The surface this antibody Fv covers is mostly loop: a short stretch of helix, the loop that follows it, a second loop and the C-terminal tail. It belongs to a sugar metabolism transcriptional regulator from Nitrogeniibacter.

Target sequence: MLLNRLRDTLKQRERASVQELSLALGMTPDALRAMLDTLERKGRVHKLPAQTNCGDCCKCNPDTLDVYAWSAPR

Starting binder: VH: EVQLVQSGAEVKKPGESLKISCKGSGYSFSIYSIGWVRQMPGKGLEWMGIIDLYRSDIRYSPSFQGQVTISADKSISTAYLQWSSLKASDTAMYYCARTRLNSRILLFWGQGTLVTVSS VL: DIVMTQSPDSLAVSLGERATINCKSSQSLYDEDWGSNLLAWYQQKPGQPPKLLIYWASTRASGVPDRFSGSGSGTDFTLTISSLQAEDVAVYYCQQTLEAPVTFGQGTKVEIK

Predicted complex (target, then binder):
Amino acid sequence: MLLNRLRDTLKQRERASVQELSLALGMTPDALRAMLDTLERKGRVHKLPAQTNCGDCCKCNPDTLDVYAWSAPR
Amino acid sequence: EVQLVQSGAEVKKPGESLKISCKGSGYSFSIYSIGWVRQMPGKGLEWMGIIDLYRSDIRYSPSFQGQVTISADKSISTAYLQWSSLKASDTAMYYCARTRLNSRILLFWGQGTLVTVSS
Amino acid sequence: DIVMTQSPDSLAVSLGERATINCKSSQSLYDEDWGSNLLAWYQQKPGQPPKLLIYWASTRASGVPDRFSGSGSGTDFTLTISSLQAEDVAVYYCQQTLEAPVTFGQGTKVEIK
């Protein structure tokens, strides 16, 4: 199940960017970001402080550099 | 590379105040939690509480609520445990520990601060 | 509060033999959102701070030897040391990480025969 794979990836890595998750899960960034937005509204994930530099991906969509983590247990 | 360095051993008298420290390095201090654990001489581990630096949320074990204060100064990457009036029963080893991200799993531990409270 | 109870309180095991430590929680530690049993094991050697061995009931922390394994689910959990080494003499603690206040088991002292 794709949700379980996302959860397990974030748990294992602690945090990951949209770009890293897209590569790991084989999802387009747009589909992944839509899922992450829904999960964030439900409190299942949250966004970490943004990175300030683009590095080698200066032409990347800025949203693919957003870093997410799976939310803490209650 | 992740290190938690605690302040040195303390010898105090009952009724005195004390603030011990736990300085984190080698990681982004403000997105992790720091837990505090007491170990009385010859006894097991007792969870005292946790500070979630990302959410600025502090939670105490009921046994320690009102007995200690947990705080932090993000600008110097330091967490604190504080007593306003020490008791002899506060004699113990005190550990700080950084969690895994967004969990209560105590992954990196400080070396401990021995607090001795005696007349 | 979730009560964590370990058994036995102490255990003597010959070098190279298996040591088994049990931990029981007063309620299930499974979290559907997290998808794991939120149970950790710690080792504390004499004069040292505790060290994380196992989290999520069965995941070994980085650098922990393969002889350490965790198993169980719900309310019943086990730490196994498949072939006890001299350096494994320690007190072992289970800990639930499901909810605050976080609670530890009382500890199990493992000694050489």

All structures and binding effects here are computed, not measured. Numbering is sequential along each chain, and binder residues are marked heavy-chain or light-chain. On the target, the helix presents R7 and K11, the loops supply E14, R15, R44, H46 and P49, and the tail runs from W70 to R74.

## Round 1: heavy-chain Y54L

What happens when leucine replaces this CDR-H2 tyrosine? The modelled interface improves. Tyrosine rests against target H46 and P49 and hydrogen-bonds to the K47 backbone, whereas leucine keeps only the P49 contact. However, heavy-chain R55 now bonds to target H46, and heavy-chain L101 reaches target L48. The smaller side chain may let its neighbours settle closer, and it enters the running best.

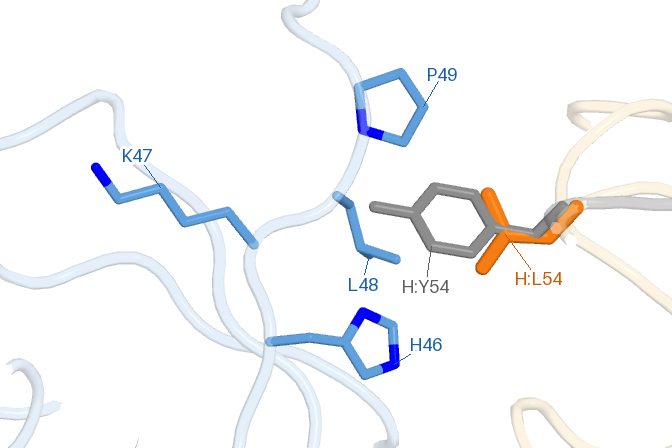
Heavy-chain Y54L, with the old side chain gray, the new one orange, and target H46, K47, L48 and P49 blue. Throughout, dashed lines are the polar contacts of just the one model drawn; the text goes by what most predictions agree on, which may be fewer bonds.

## Round 2: heavy-chain Y32N

Can asparagine stand in for tyrosine in CDR-H1? Predicted binding is weaker, so tyrosine stays. Its hydrogen bond to target E14 disappears, and asparagine, probably too short to span the gap, finds no lasting partner. Heavy-chain L101 also loses touch with target L48.

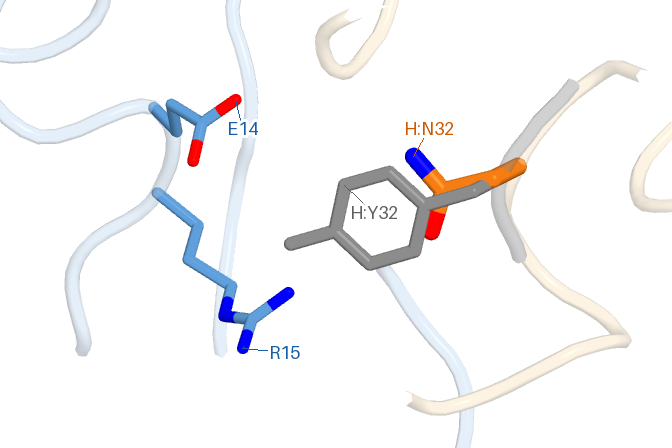
Heavy-chain Y32N beside target E14 and R15.

## Round 3: heavy-chain R100T

How does threonine fare in place of this CDR-H3 arginine? Predicted binding is far weaker, and the substitution is dropped. Arginine hydrogen-bonds to the backbone of target K11, a reach that threonine is unlikely to match. The variant cannot be placed reliably on the target, so that explanation is tentative.

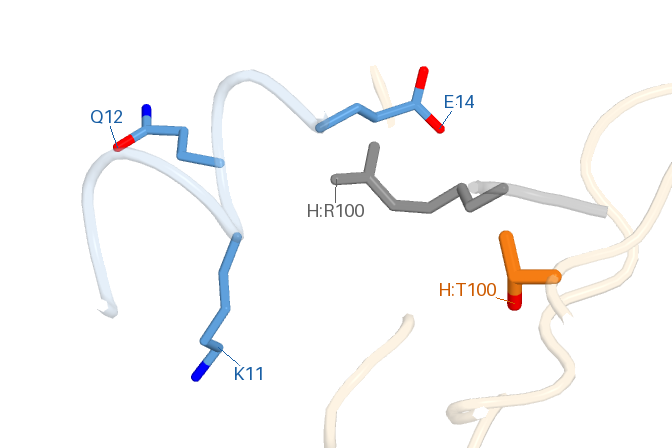
Heavy-chain R100T laid onto the earlier design's pose, with target K11, Q12 and E14.

## Round 4: light-chain D33V

What comes of exchanging a CDR-L1 aspartate for valine? Predicted binding is stronger, and valine joins the running best. The backbone hydrogen bond to target W70 survives, while the salt bridge to R44 goes, as does heavy-chain L101's contact with target R15. These losses do not explain the gain. Possibly, stripping water from aspartate costs more than its salt bridge repays.

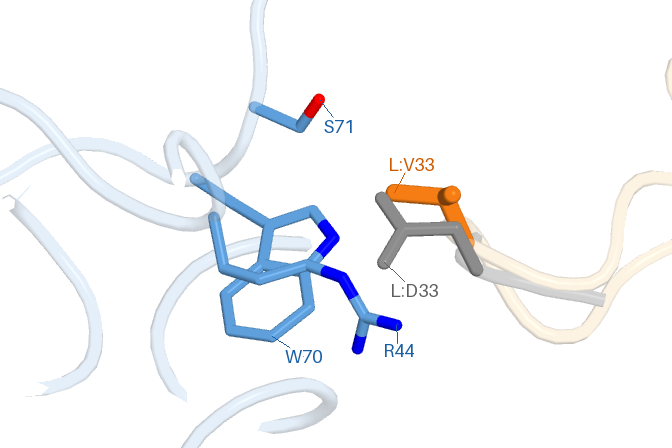
Light-chain D33V with target R44, W70 and S71.

## Round 5: heavy-chain L101K

Does lysine suit this CDR-H3 position? The modelled interface deteriorates sharply, and leucine is kept. Leucine lies against target E14 and L48 while its backbone bonds to E14. Lysine could in principle pair with that glutamate, but no dependable binding arrangement emerges. A charge may be hard to accommodate in this partly nonpolar spot.

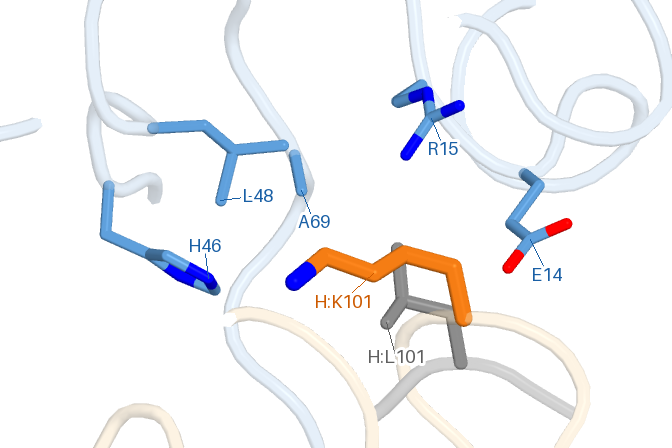
Heavy-chain L101K among target E14, R15, H46, L48 and A69.

## Round 6: heavy-chain R104Y

What does tyrosine do in place of arginine further along CDR-H3? It improves the modelled interface and is carried forward. Both residues hydrogen-bond to the backbone of target R74, but tyrosine also lies against P73. Aromatic rings pair well with proline, which plausibly explains the gain. Elsewhere, light-chain E99 settles against target R74, and heavy-chain Y32 adds packing against target E14 while losing a hydrogen bond to R15.

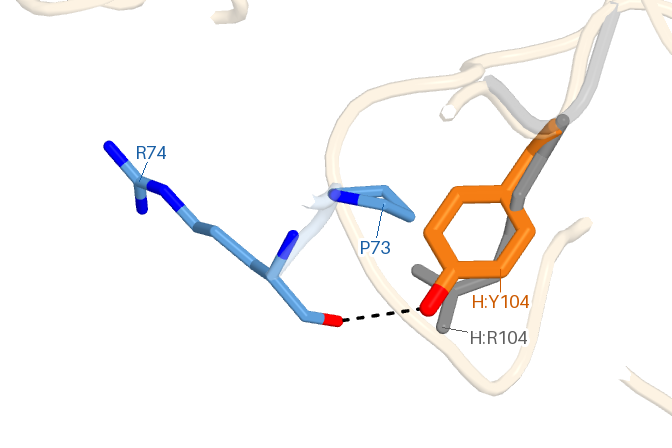
Heavy-chain R104Y beside target P73 and R74.

## Round 7: heavy-chain Y32H

Can histidine, another polar ring, do this CDR-H1 tyrosine's job? The modelled interface deteriorates, leaving the running best unchanged. Tyrosine both bonds to and leans on target E14, while histidine only grazes R15. Heavy-chain N102 also loses target A72, though other CDR-H3 residues gain contacts. As with asparagine, insufficient reach seems the likely problem.

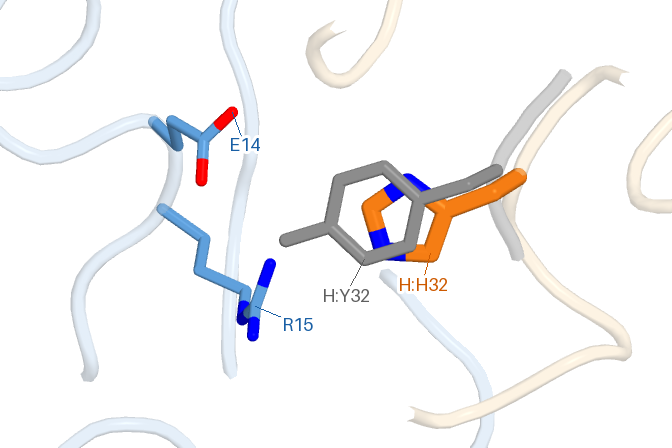
Heavy-chain Y32H with target E14 and R15.

## Round 8: light-chain V33D

What if aspartate returns to CDR-L1 in the current design? Predicted binding is much weaker, so valine remains. Aspartate restores the salt bridge to target R44 and adds a hydrogen bond to W70. Along the tail, light-chain W34 gains contacts, but heavy-chain R55, N102 and Y104 lose their packing on target A72, S71 and P73, respectively. Aspartate may draw the tail away from the heavy chain, besides being costly to dehydrate.

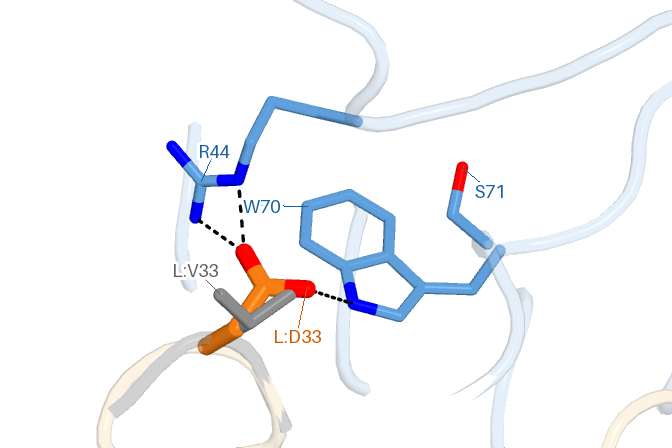
Light-chain V33D near target R44, W70 and S71.

## Round 9: heavy-chain S28N

Does it matter whether this CDR-H1 residue is serine or asparagine? Predicted binding is about the same, and serine is retained. Serine only brushes target R15 and T52, and asparagine only brushes Q51. The position appears to lie at the rim, where either small polar residue can face water.

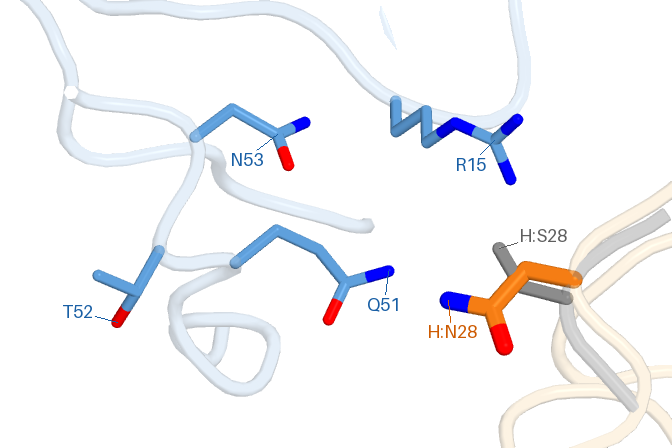
Heavy-chain S28N with target R15, Q51, T52 and N53.

## Round 10: heavy-chain Y104F

What follows from removing the hydroxyl of the CDR-H3 tyrosine? With phenylalanine, predicted binding is weaker. The ring still meets target P73, but the hydrogen bond to the R74 backbone is gone, and extra packing by heavy-chain R100 and L101 does not compensate. Tyrosine stays, apparently because it combines the bond arginine offered with the packing phenylalanine offers.

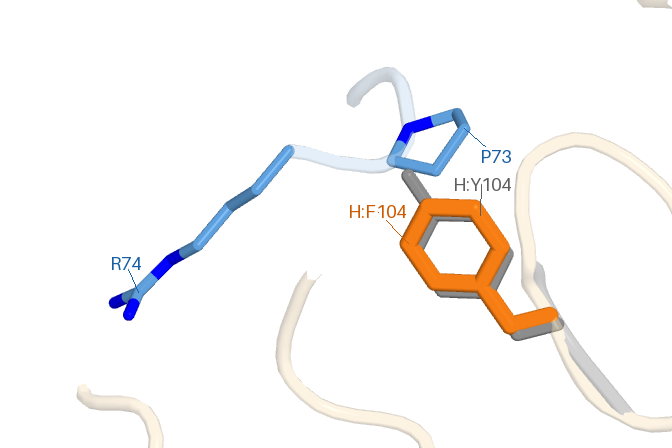
Heavy-chain Y104F next to target P73 and R74.

## Round 11: heavy-chain N102R

How does arginine compare with asparagine in the middle of CDR-H3? The modelled interface deteriorates greatly, so asparagine is kept. It hydrogen-bonds to target H46 and the W70 backbone while fitting against S71 and A72. Arginine retains only the A72 contact, and neighbouring contacts shift. It is probably too long for these close polar partners.

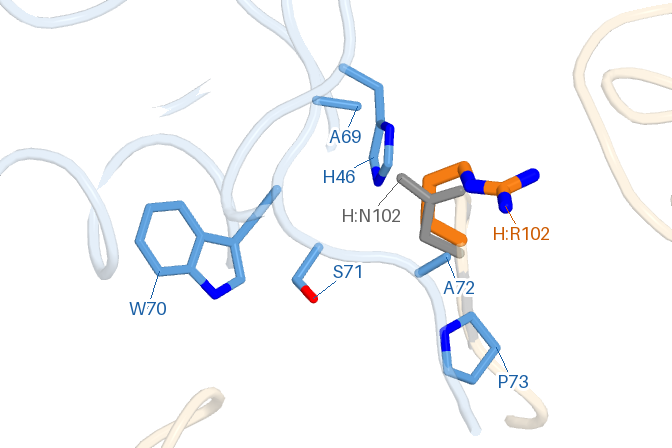
Heavy-chain N102R with target H46 and A69 through P73.

## Round 12: light-chain A100V

What does a little more bulk do in CDR-L3? The modelled interface is essentially unchanged, and alanine stays. It has only a glancing contact with target R74, and valine makes no consistent contact, suggesting that this position contributes little.

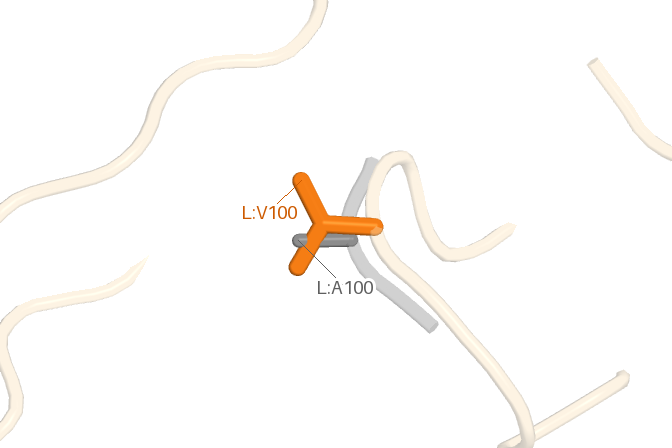
The light-chain A100V substitution, with no target residue close enough to draw.

## Round 13: light-chain Y30L

Can leucine replace this CDR-L1 tyrosine? Predicted binding becomes far weaker, and the substitution is discarded. Tyrosine merely skims target R74, and leucine has no stable contact, so direct interactions hardly explain so large an effect. Heavy-chain R100 loses its bond to the target Q12 backbone, while heavy-chain L101 gains target R15. The ring may help support the binding loops.

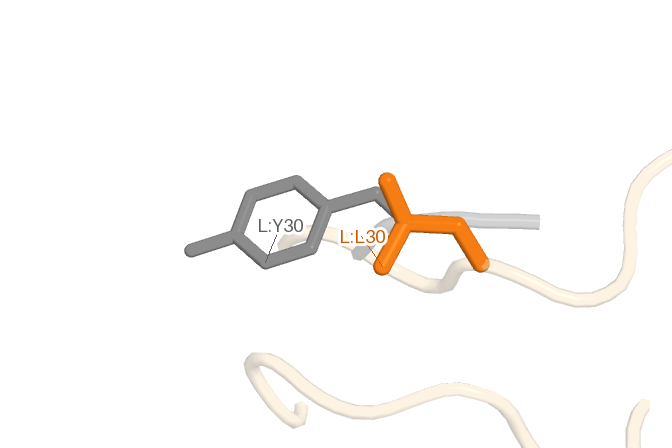
The light-chain Y30L substitution, with no target residue within drawing range.

## Round 14: heavy-chain L101W

How does tryptophan fare in place of the CDR-H3 leucine? The modelled interface deteriorates severely, and leucine holds its place. Tryptophan touches target R15 and A69 as well as E14 and L48, and bonds to the E14 backbone. Yet the bond from leucine's own backbone is lost, along with heavy-chain I31's packing on target P49, heavy-chain Y32's on target E14, and heavy-chain R55's bond to target H46. The large ring seems to gain its contacts by displacing neighbours.

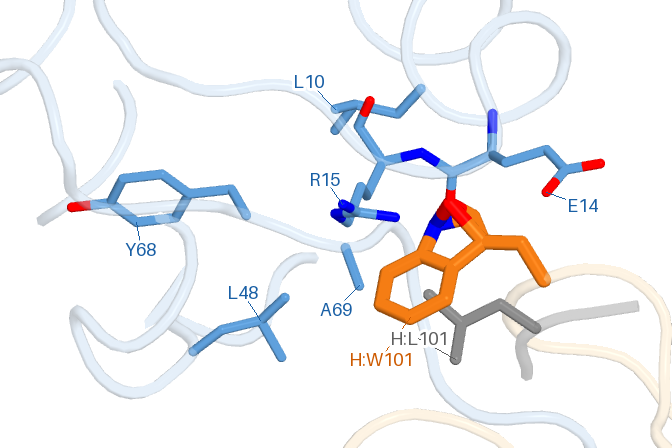
Heavy-chain L101W among target L10, E14, R15, L48, Y68 and A69.

## Round 15: heavy-chain N102V

Will valine, similar in size but nonpolar, serve for the CDR-H3 asparagine? Predicted binding is much weaker, so the running best stands. Valine cannot make the side-chain hydrogen bonds to target H46 and W70, and sits only loosely by A69, W70 and S71. Nearby leucines gain packing, but heavy-chain R100 loses its bond to target Q12. Together with the arginine result, this suggests the site needs both compactness and polarity.

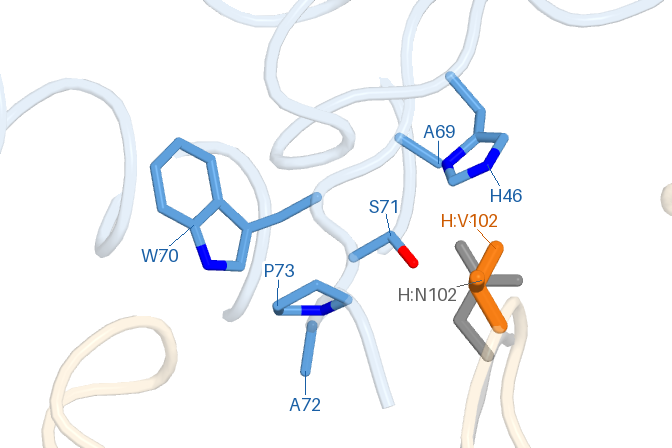
Heavy-chain N102V beside target H46 and A69 through P73.

## Round 16: light-chain L98E

What happens when glutamate replaces the CDR-L3 leucine next to target R74? The modelled interface deteriorates, and leucine is retained. Leucine presses against that arginine, whereas glutamate scarcely meets it and forms no salt bridge. Among other shifts, light-chain E99 also loses its packing on target R74. With acidic light-chain D31 and E99 already nearby, nonpolar surface is probably more useful than another charge.

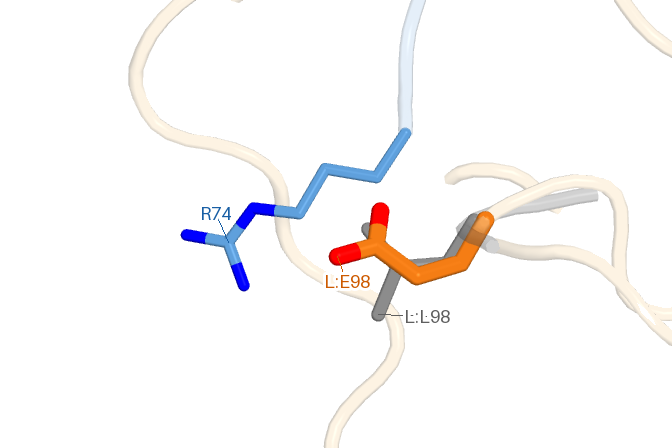
Light-chain L98E with target R74.

## What the target wants

The best design overall carries heavy-chain Y54L, heavy-chain R104Y and light-chain D33V. Its interface is modelled with confidence, and its predicted binding is far stronger than the starting design's.

Its sequence: VH: EVQLVQSGAEVKKPGESLKISCKGSGYSFSIYSIGWVRQMPGKGLEWMGIIDLLRSDIRYSPSFQGQVTISADKSISTAYLQWSSLKASDTAMYYCARTRLNSYILLFWGQGTLVTVSS VL: DIVMTQSPDSLAVSLGERATINCKSSQSLYDEVWGSNLLAWYQQKPGQPPKLLIYWASTRASGVPDRFSGSGSGTDFTLTISSLQAEDVAVYYCQQTLEAPVTFGQGTKVEIK

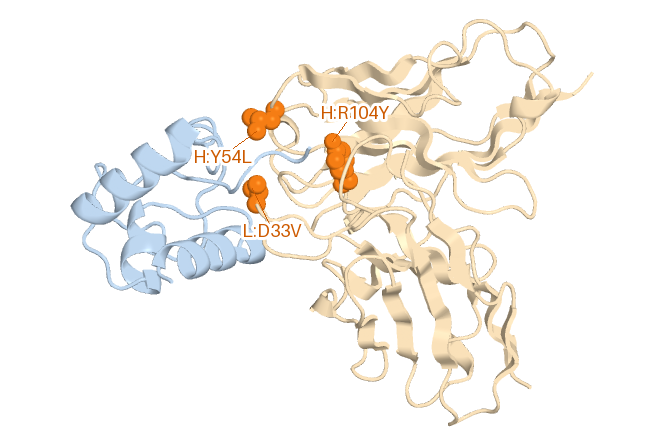
The whole final complex, with the target pale blue, the binder pale orange and the side chains that differ from the start as orange spheres.

The predictions favor a closely fitted CDR-H3. Heavy-chain R100 reaches the backbone of target K11 and Q12, and heavy-chain L101 offers a medium-sized nonpolar side chain to target E14 and L48. Compact, polar heavy-chain N102 links target H46 and W70, while heavy-chain Y104 brings a ring to target P73 and a hydroxyl to the R74 backbone.

Around that core, they favor tyrosine at heavy-chain 32 for target E14, leucine at heavy-chain 54 for target P49, and leucine at light-chain 98 for target R74. Valine is preferred to aspartate at light-chain 33, and light-chain Y30 is worth keeping despite its slight contact. Heavy-chain 28 and light-chain 100 seem indifferent to the modest changes tried.

The modelled results argue against shortening side chains that reach hydrogen-bond partners, crowding heavy-chain 101 or 102, and adding a charge merely because an opposite one lies nearby. On this surface, a residue's extra contacts can be outweighed by what its neighbours lose.